# Replacements in a nanobody against a Sphingomonas LprI-like protein

The target was the lysozyme inhibitor LprI-like N-terminal domain-containing protein from an unclassified Sphingomonas.

Target sequence: MLIAGGLGSAPVAAGAQQDVTTGFSRAYQACIIYGETHNTIAIPQSECDARELRAQDARLNTAYKAVVARLSPARKADLRTDERNWILARDHKCAKLPDPDLTTECKINETIKRTAYLRRYK

Starting nanobody, numbered sequentially along the chain: QVQLQESGGGLVQAGGSLRLSCAASGNIFSSSIFGWYRQAPGKEREFVAGIFEEVTVSADSVKGRFTISRDNAKNTVYLQMNSLKPEDTAVYYCAAREIFGRDDYWGQGTQVTVSS

Co-folded model of the target and the binder:
């Protein structure tokens, strides 16, 4: 399936970050505030991002395990394949970005979305 | 793009209160980190308080006296300043940055003068 960049029917006024998901950990929120400021204890945003990706990966794994626990063996196998393929697709998509910090931020965003999907999995 | 407009500054006696407002234009309010900074004459600009989503942080020098808050419906961030001291005299600036953006946005500043 080719998702060609169709003619942008969305208003240009929508900011690049308008589709940024919510659901960041409280630790990340605090970390980012410190990293944004000129505080003497400031942590670089790249470190905040690295910590957050690890936290969101753990949340994803928890959500995945919860779904697997309630599925039949055939459906477990299907979800395992889907999840593996999703991880590869996320990593491929985010690797196209020009800079490692953007790559990490892309992965955080996609992982939060996937966790929400799994939490609603039927 | 994002424009920030501060208001609410003025002259107040020591022990008094003021509330500063920062109105943000644009569609990125909920995805931005907001902060208040201040600069006294002859000094470097310093952090006062910040807010992102549910979390707030305040500098030690204002902790317990100043409270940052936000009203998402009005796209506005507030700084409630209580128990004001002459040392709080400064130009106060609102600043914003999108969480995954690389540009800082600054307001023009509002003067706060605390008389003894």
């Amino acid at each position: 399936m080719l998702i060609a960049g169709g003619l942008g029917s969305a208003p240009v006024a929508a900011g690049a970050q308008q589709d940024v998901t919510t659901g960041f950990s409280r630790a990340y929120q605090a970390c980012i505030i410190y990293g944004e400021t000129h505080n003497t204890i400031a942590i670089p945003q790249s470190e905040c991002d690295a910590r957050e990706l690890r936290a969101q990966d753990a949340r994803l794994n928890t959500a995945y395990k919860a779904v697997v626990a309630r599925l039949s063996p055939a459906r477990k196998a299907d979800l395992r394949t889907d999840e593996r393929n999703w991880i590869l697709a996320r990593d491929h998509k985010c690797a196209k970005l020009p800079d490692p910090d953007l790559t990490t931020e892309c992965k955080i965003n996609e992982t939060i979305k996937r966790t929400a999907y799994l939490r609603r999995y039927k | 793009q994002v424009q920030l407009q501060e208001s609410g500054g003025g002259l107040v006696q020591a022990g008094g209160s003021l509330r500063l407002s920062c109105a943000a234009s644009g569609n990125i309010f909920s995805s931005s980190i907001f902060g208040w900074y201040r600069q006294a004459p002859g000094k470097e600009r310093e952090f006062v308080a910040g807010i992102f989503e549910e979390v707030t942080v305040s500098a030690d020098s204002v902790k317990g006296r100043f409270t940052i808050s936000r009203d998402n419906a009005k796209n506005t961030v507030y700084l409630q300043m209580n128990s004001l001291k002459p040392e709080d005299t400064a130009v106060y600036y609102c600043a914003a940055r999108e969480i995954f953006g690389r540009d800082d946005y600054w307001g023009q500043g509002t003067q706060v003068t605390v008389s003894s």

All structures and binding outcomes described here were computed, not measured.

## Design 1: R97L+I99L

The CDR3 replacements R97L+I99L ranked far below the starting nanobody, which served as the template, the best design so far. Binder R97 had hydrogen-bonded to target Q45, while I99 had rested against target Y28 and I32 and bonded to Q45 through a backbone hydrogen bond. The variant could not be placed reliably on the target. Leucine lacks arginine's polar group and branches differently from isoleucine, so either replacement could have been responsible.

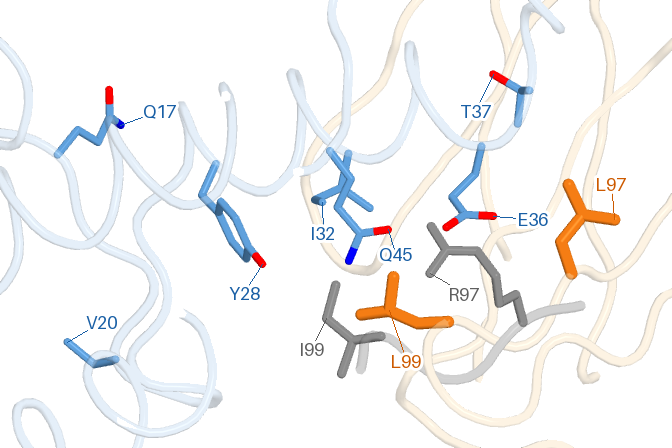
R97L+I99L near target Y28, I32 and Q45, with old side chains in gray, new ones in orange and target residues in blue. Only one of the repeated predictions is pictured each time, with dashes for its possible hydrogen bonds; the description keeps to bonds found in a majority of the models.

## Design 2: G101D

G101D, also in CDR3, brought a large predicted loss. The glycine had made no lasting contact with the target, and the variant had no dependable binding geometry, so contacts did not explain the result. Glycine permits backbone conformations that other residues resist, and the loop may have needed that freedom.

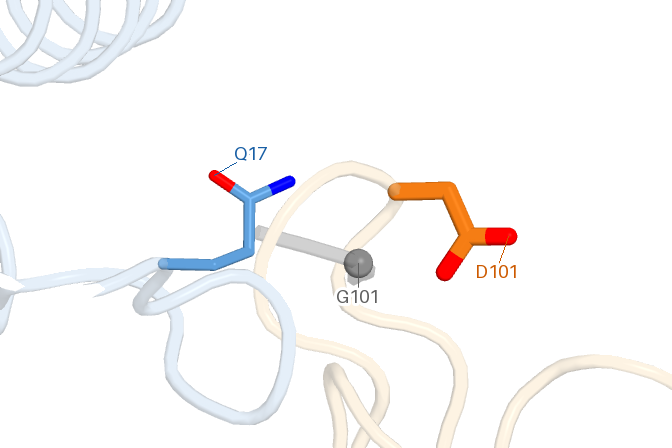
G101D shown with target Q17.

## Design 3: N27Y+F100P

With N27Y+F100P, the nanobody was far less likely to bind, by the model. N27 in CDR1 had no stable target partner, whereas F100 in CDR3 had lain against target F24 and E105. No convincing complex emerged. Proline removes the aromatic ring and constrains the backbone, making it the likelier cause, although neither replacement was tested alone.

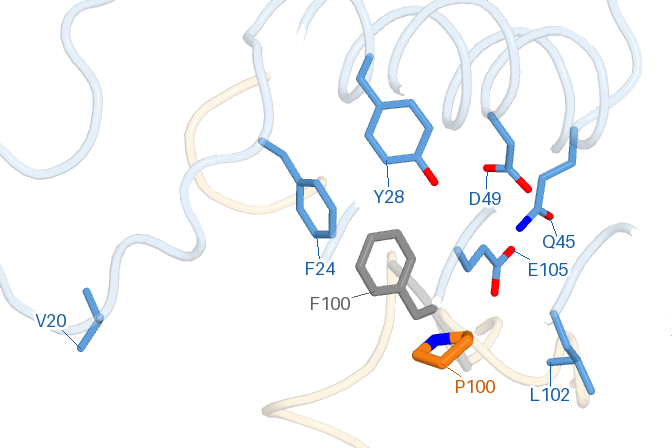
F100P among target residues including F24, Y28 and E105.

## Design 4: F52H+E53Q

The CDR2 pair F52H+E53Q ranked lower than the template. Binder F52 had covered target F24, Q29, I32 and I33; the smaller, more polar histidine kept only Q29 and I33, adding a hydrogen bond to Q29. Binder residue 53 moved its hydrogen bond from target Q29 to T21.

The nanobody also shifted, and its E54 lost a salt bridge to target R26 and a backbone hydrogen bond to Q29. The new polar contacts apparently did not repay these losses.

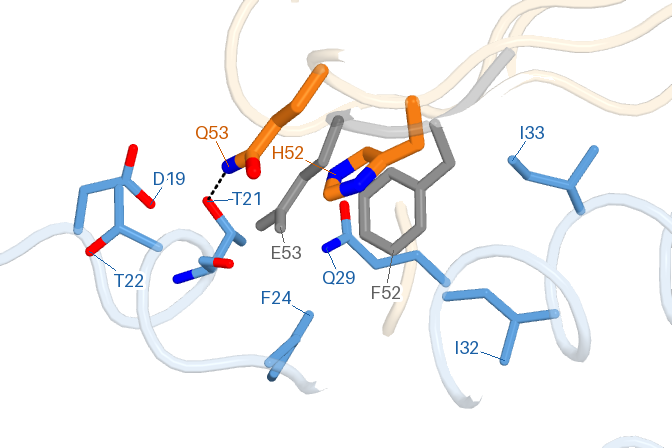
F52H+E53Q with target T21, F24, Q29, I32 and I33.

## Design 5: V57W

V57W in CDR2 ranked far worse. The valine had sat against target I33 and Y34, but with tryptophan the model found no trustworthy arrangement of the two proteins. The broad, rigid indole ring probably could not fit against this helical surface.

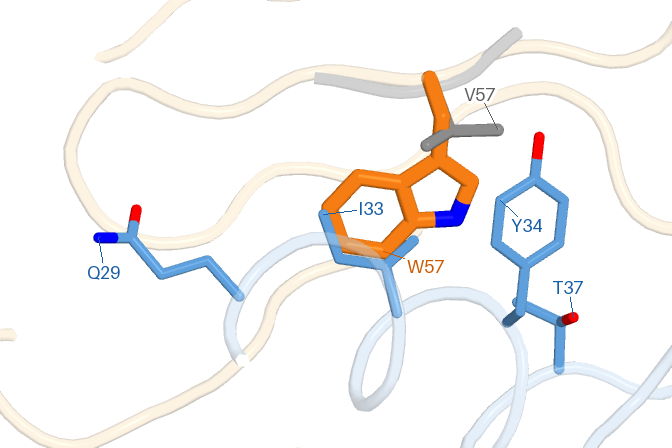
V57W laid onto the template's pose, beside target I33, Y34 and T37.

## Design 6: G50M+F100I

A large predicted loss followed G50M+F100I. G50 in CDR2 had only grazed target I33, and binder F100 had contacted target F24 and E105. The variant's placement was uncertain. Methionine may have crowded a tight space, or branched isoleucine may have been a poor substitute for a flat ring; the effects could not be separated.

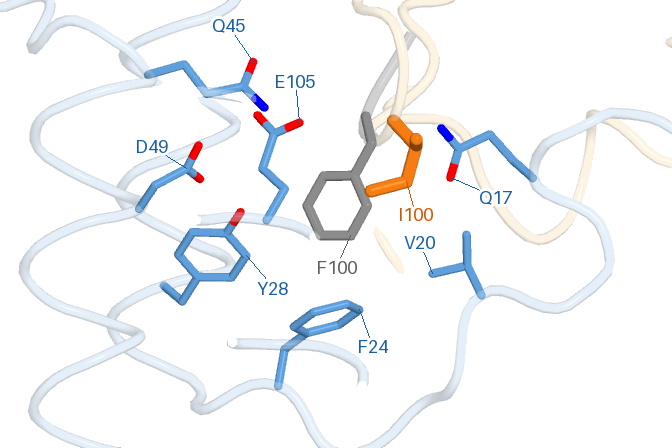
F100I overlaid on the template's pose, near target F24, Y28 and E105.

## Design 7: F52R

By the model, F52R made binding far less likely. The CDR2 phenylalanine had occupied a largely nonpolar patch that included target F24, I32 and I33, and the arginine variant yielded no reliable complex. Burying a charge there without an acidic partner was probably costly.

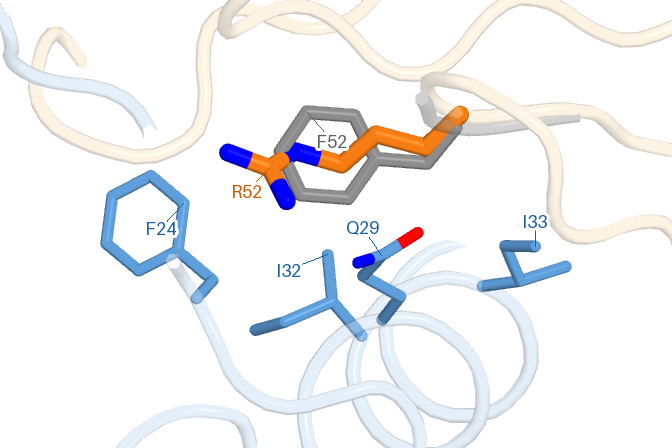
F52R with target F24, Q29, I32 and I33.

## Design 8: V57A

V57A ranked higher and became the template. Where valine had pressed against target I33 and Y34, alanine only brushed target I33 and T37. Nearby in CDR2, V55 lost its packing with target R26 and I33. These thinner contacts did not explain the gain, though removing a side chain branched close to the backbone may have let the nanobody settle more comfortably.

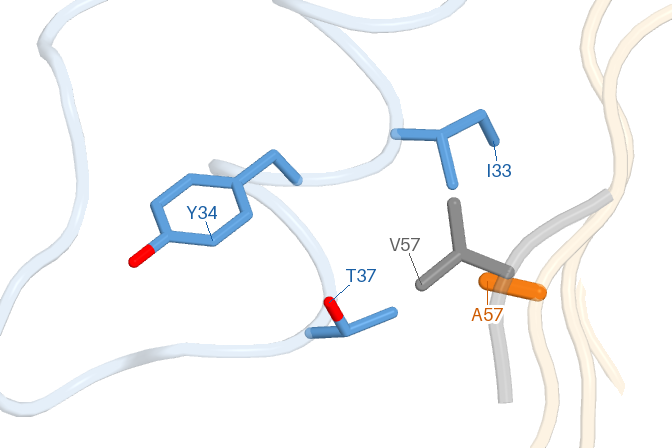
V57A beside target I33, Y34 and T37.

## Design 9: F100Y

F100Y ranked far below the new template. In that template, the CDR3 phenylalanine lay against target F24, E105, I108 and N109; with tyrosine, no binding mode was predicted with confidence. The only difference was a hydroxyl group, which suggested that the site lacked either room or a hydrogen-bonding partner at the tip of the ring.

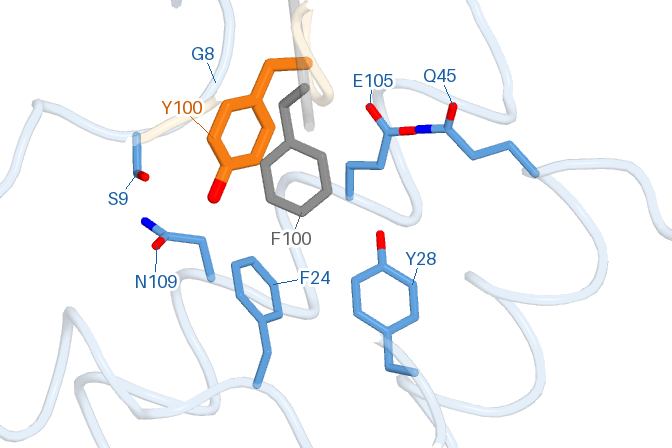
F100Y with target F24, Y28, E105 and N109.

## Design 10: T56N+F100D

Combining T56N in CDR2 with F100D in CDR3 gave a large predicted loss. Binder T56 had made only glancing contact with target I33, and the variant could not be positioned with any certainty. Aspartate would remove the ring that met target F24 and I108 and bring a negative charge near E105. That was a plausible cause, though T56N may have contributed.

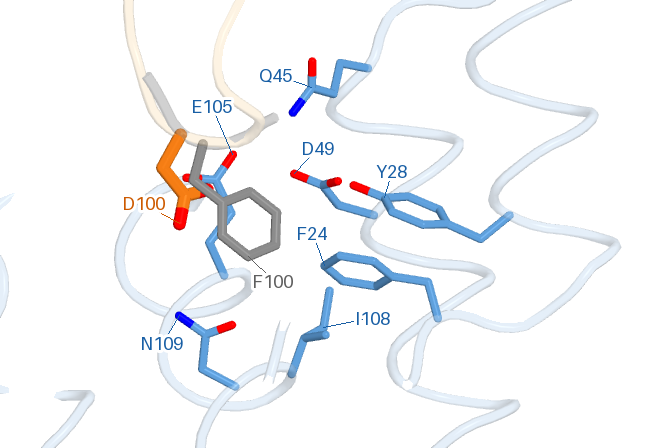
F100D laid onto the template's pose, near target F24, E105, I108 and N109.

## Design 11: S30R+S58Y

S30R+S58Y ranked about level with the template and was not kept. In CDR1, arginine made fuller contact with target T22 than serine had, while position 58 in CDR2 had no steady partner before or after. Binder F100 lost its contact with target N109. Added packing at the edge of the site thus came with no net predicted benefit.

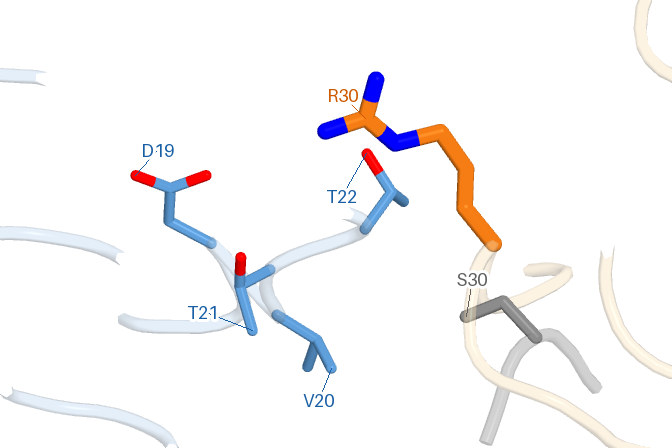
S30R beside target D19, V20, T21 and T22.

## Design 12: S31G+A57M

The ranking was essentially unchanged by S31G+A57M, so the template stayed. In CDR1, glycine lightly touched target T22, where serine had made no steady contact. In CDR2, methionine packed against target I33, Y34 and T37, a fuller contact than alanine's, but binder E53 lost its hydrogen bond to target Q29 and its contact with F24. Position 57 therefore seemed able to accept a long side chain if it was flexible.

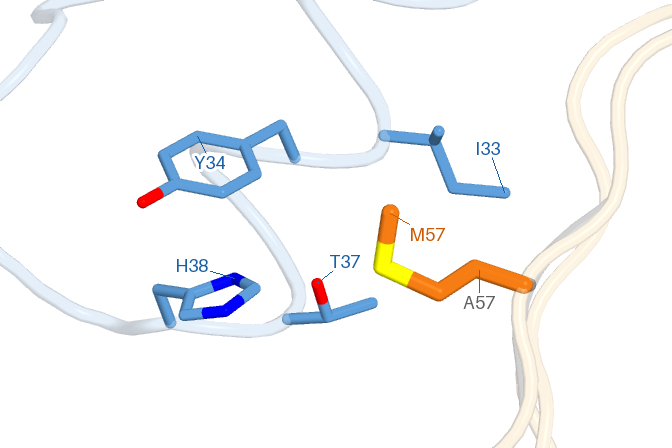
A57M with target I33, Y34, T37 and H38.

## Design 13: I99R+F100W

The CDR3 pair I99R+F100W ranked far worse. At binder position 99, arginine lost isoleucine's contact with target I32 but added a hydrogen bond to Y28 and a salt bridge to E105. At position 100, tryptophan lay against target D49, D101 and E105, giving up F24, I108 and N109. Binder E53 also lost its hydrogen bond to target Q29. Exchanging hydrophobic packing for polar contacts appeared to be a poor trade here, though neither replacement was isolated.

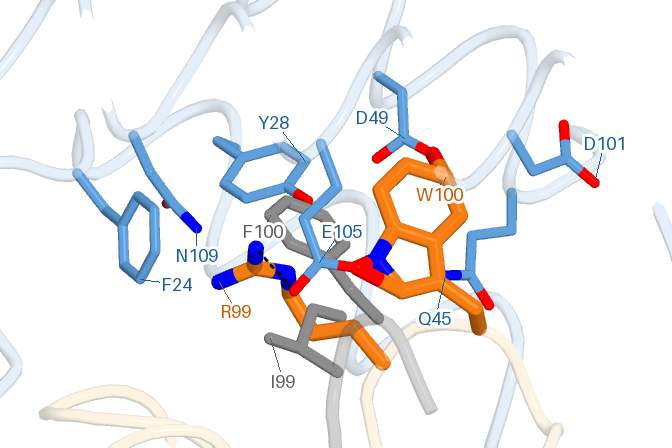
I99R+F100W near target F24, Y28, D49, D101 and E105, with the old binder laid onto the new pose.

## Design 14: V55A+D104R

V55A+D104R produced a predicted gain, and both replacements joined V57A in the template. In CDR2, alanine preserved valine's packing and backbone hydrogen bond with target Q29 and touched target I33 in place of A30. Binder E54 stopped packing against target R26.

In CDR3, D104 had lacked a steady partner, whereas arginine formed a salt bridge with target E36. Reversing the charge near this acidic residue offered a likely explanation, but this design alone could not divide the credit.

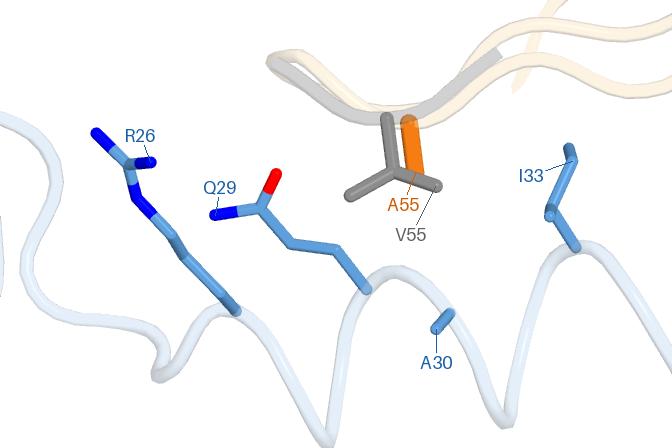
V55A beside target R26, Q29, A30 and I33.

## Design 15: F52Y+F100L

F52Y+F100L left the nanobody far less likely to bind, by the model. In the template, F52 in CDR2 met target F24, Y28, Q29 and I32, while F100 in CDR3 met target F24, E105, I108 and N109. The variant gave no credible complex. Adding a hydroxyl to one ring, removing the other ring, or both may have disrupted the packing around target F24.

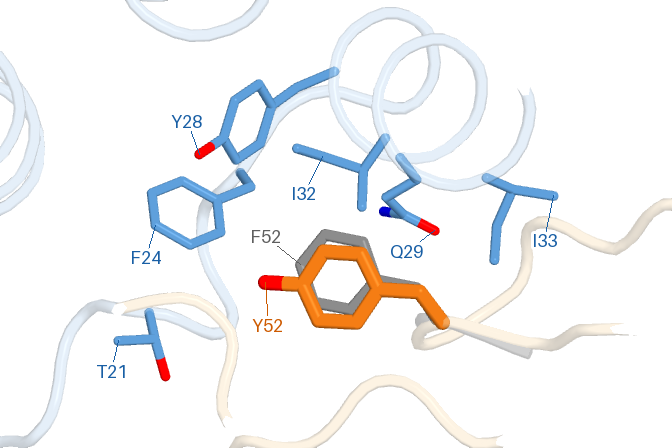
F52Y with target F24, Y28, Q29 and I32.

## Design 16: R104Q

R104Q ranked lower, and the template kept its arginine. The CDR3 salt bridge to target E36 disappeared, glutamine found no lasting contact, and the nanobody shifted on the target. Because glutamine is polar but shorter and uncharged, this single replacement supported the inference that arginine's charge and reach had contributed to the gain in design 14.

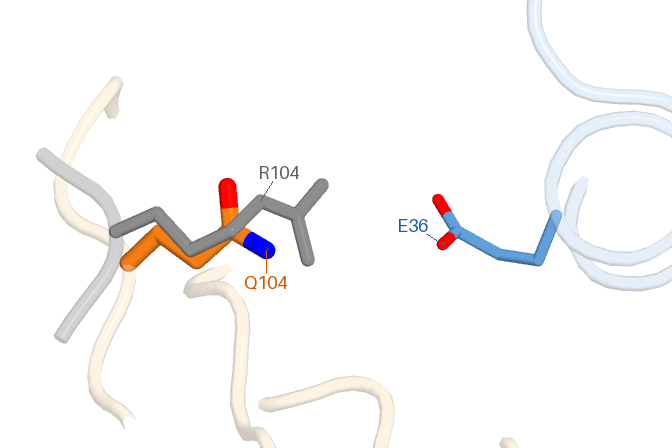
R104Q shown with target E36.

## Design 17: F52L

A predicted loss came with F52L in CDR2. Leucine contacted target Q29, I32 and I33 but no longer reached F24 or Y28, and binder A55 lost its contact with target I33. Hydrophobic character alone seemed insufficient, probably because phenylalanine's longer, flat side chain was needed to meet the target's aromatic residues.

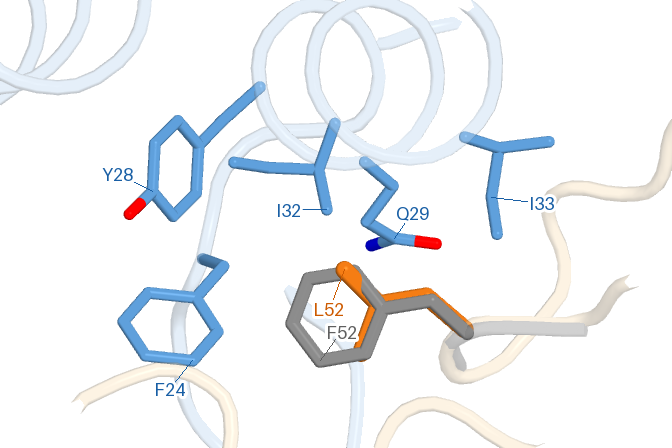
F52L with target F24, Y28, Q29, I32 and I33.

## Design 18: I99G+F100L

I99G+F100L in CDR3 ranked far below the template. Glycine gave up isoleucine's packing with target F24, Y28 and I32. Binder L100 took over the backbone hydrogen bond to target Q45 and touched Y28 and E105, but lost F24, I108 and N109. New contacts elsewhere included a hydrogen bond from binder Y37 to target E36 and a salt bridge from binder R102 to target D101. These apparently could not replace the loop's hydrophobic packing.

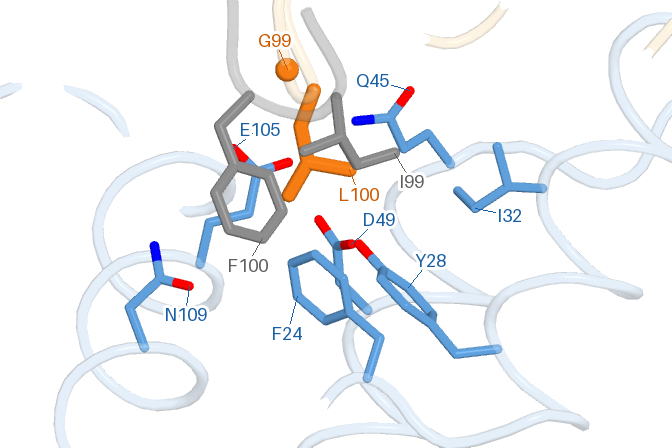
I99G+F100L near target F24, Y28, I32, Q45 and E105.

## The resulting nanobody

The best design overall was design 14, carrying V55A+V57A+D104R. It ranked far higher than the starting nanobody, and its interface was predicted with moderate confidence.

Final sequence: QVQLQESGGGLVQAGGSLRLSCAASGNIFSSSIFGWYRQAPGKEREFVAGIFEEATASADSVKGRFTISRDNAKNTVYLQMNSLKPEDTAVYYCAAREIFGRDRYWGQGTQVTVSS

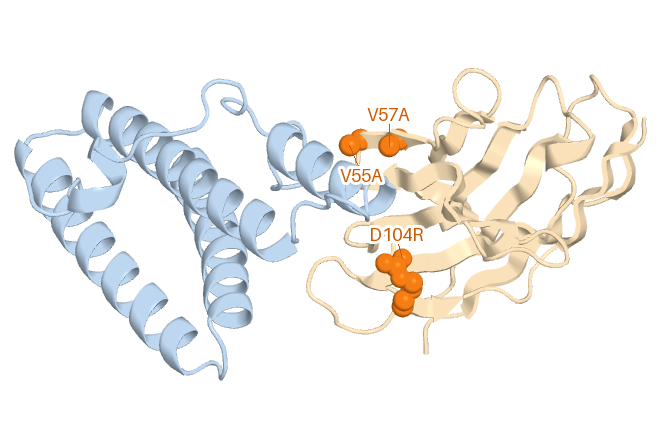
The whole final complex, with the target in pale blue, the binder in pale orange and side chains that differ from the start as orange spheres.

## What the predictions favored

The predictions favored a hydrophobic core of binder F52, I99 and F100 around target F24, Y28 and I32. Phenylalanine was preferred to leucine or arginine at 52, and even to tyrosine at 100. Every design that altered I99 also ranked far worse, although that residue was never replaced alone. Glycine was preferred to aspartate at neighboring position 101.

Around this core, the favored design paired binder E54 with target R26, CDR2 with target Q29 through backbone hydrogen bonds, and binder R97 with target Q45 and E36. A long, positive side chain at binder position 104 also suited target E36. Binder I33 and F47, which were never varied, packed along the target helix bearing E36. Alanine was favored over valine at 57, where methionine appeared tolerable, and alanine was acceptable at 55, although its separate effect was unknown.

The predictions argued against a bulky ring at binder position 57, against polar or charged replacements in the core, and against giving up core packing for extra hydrogen bonds or salt bridges.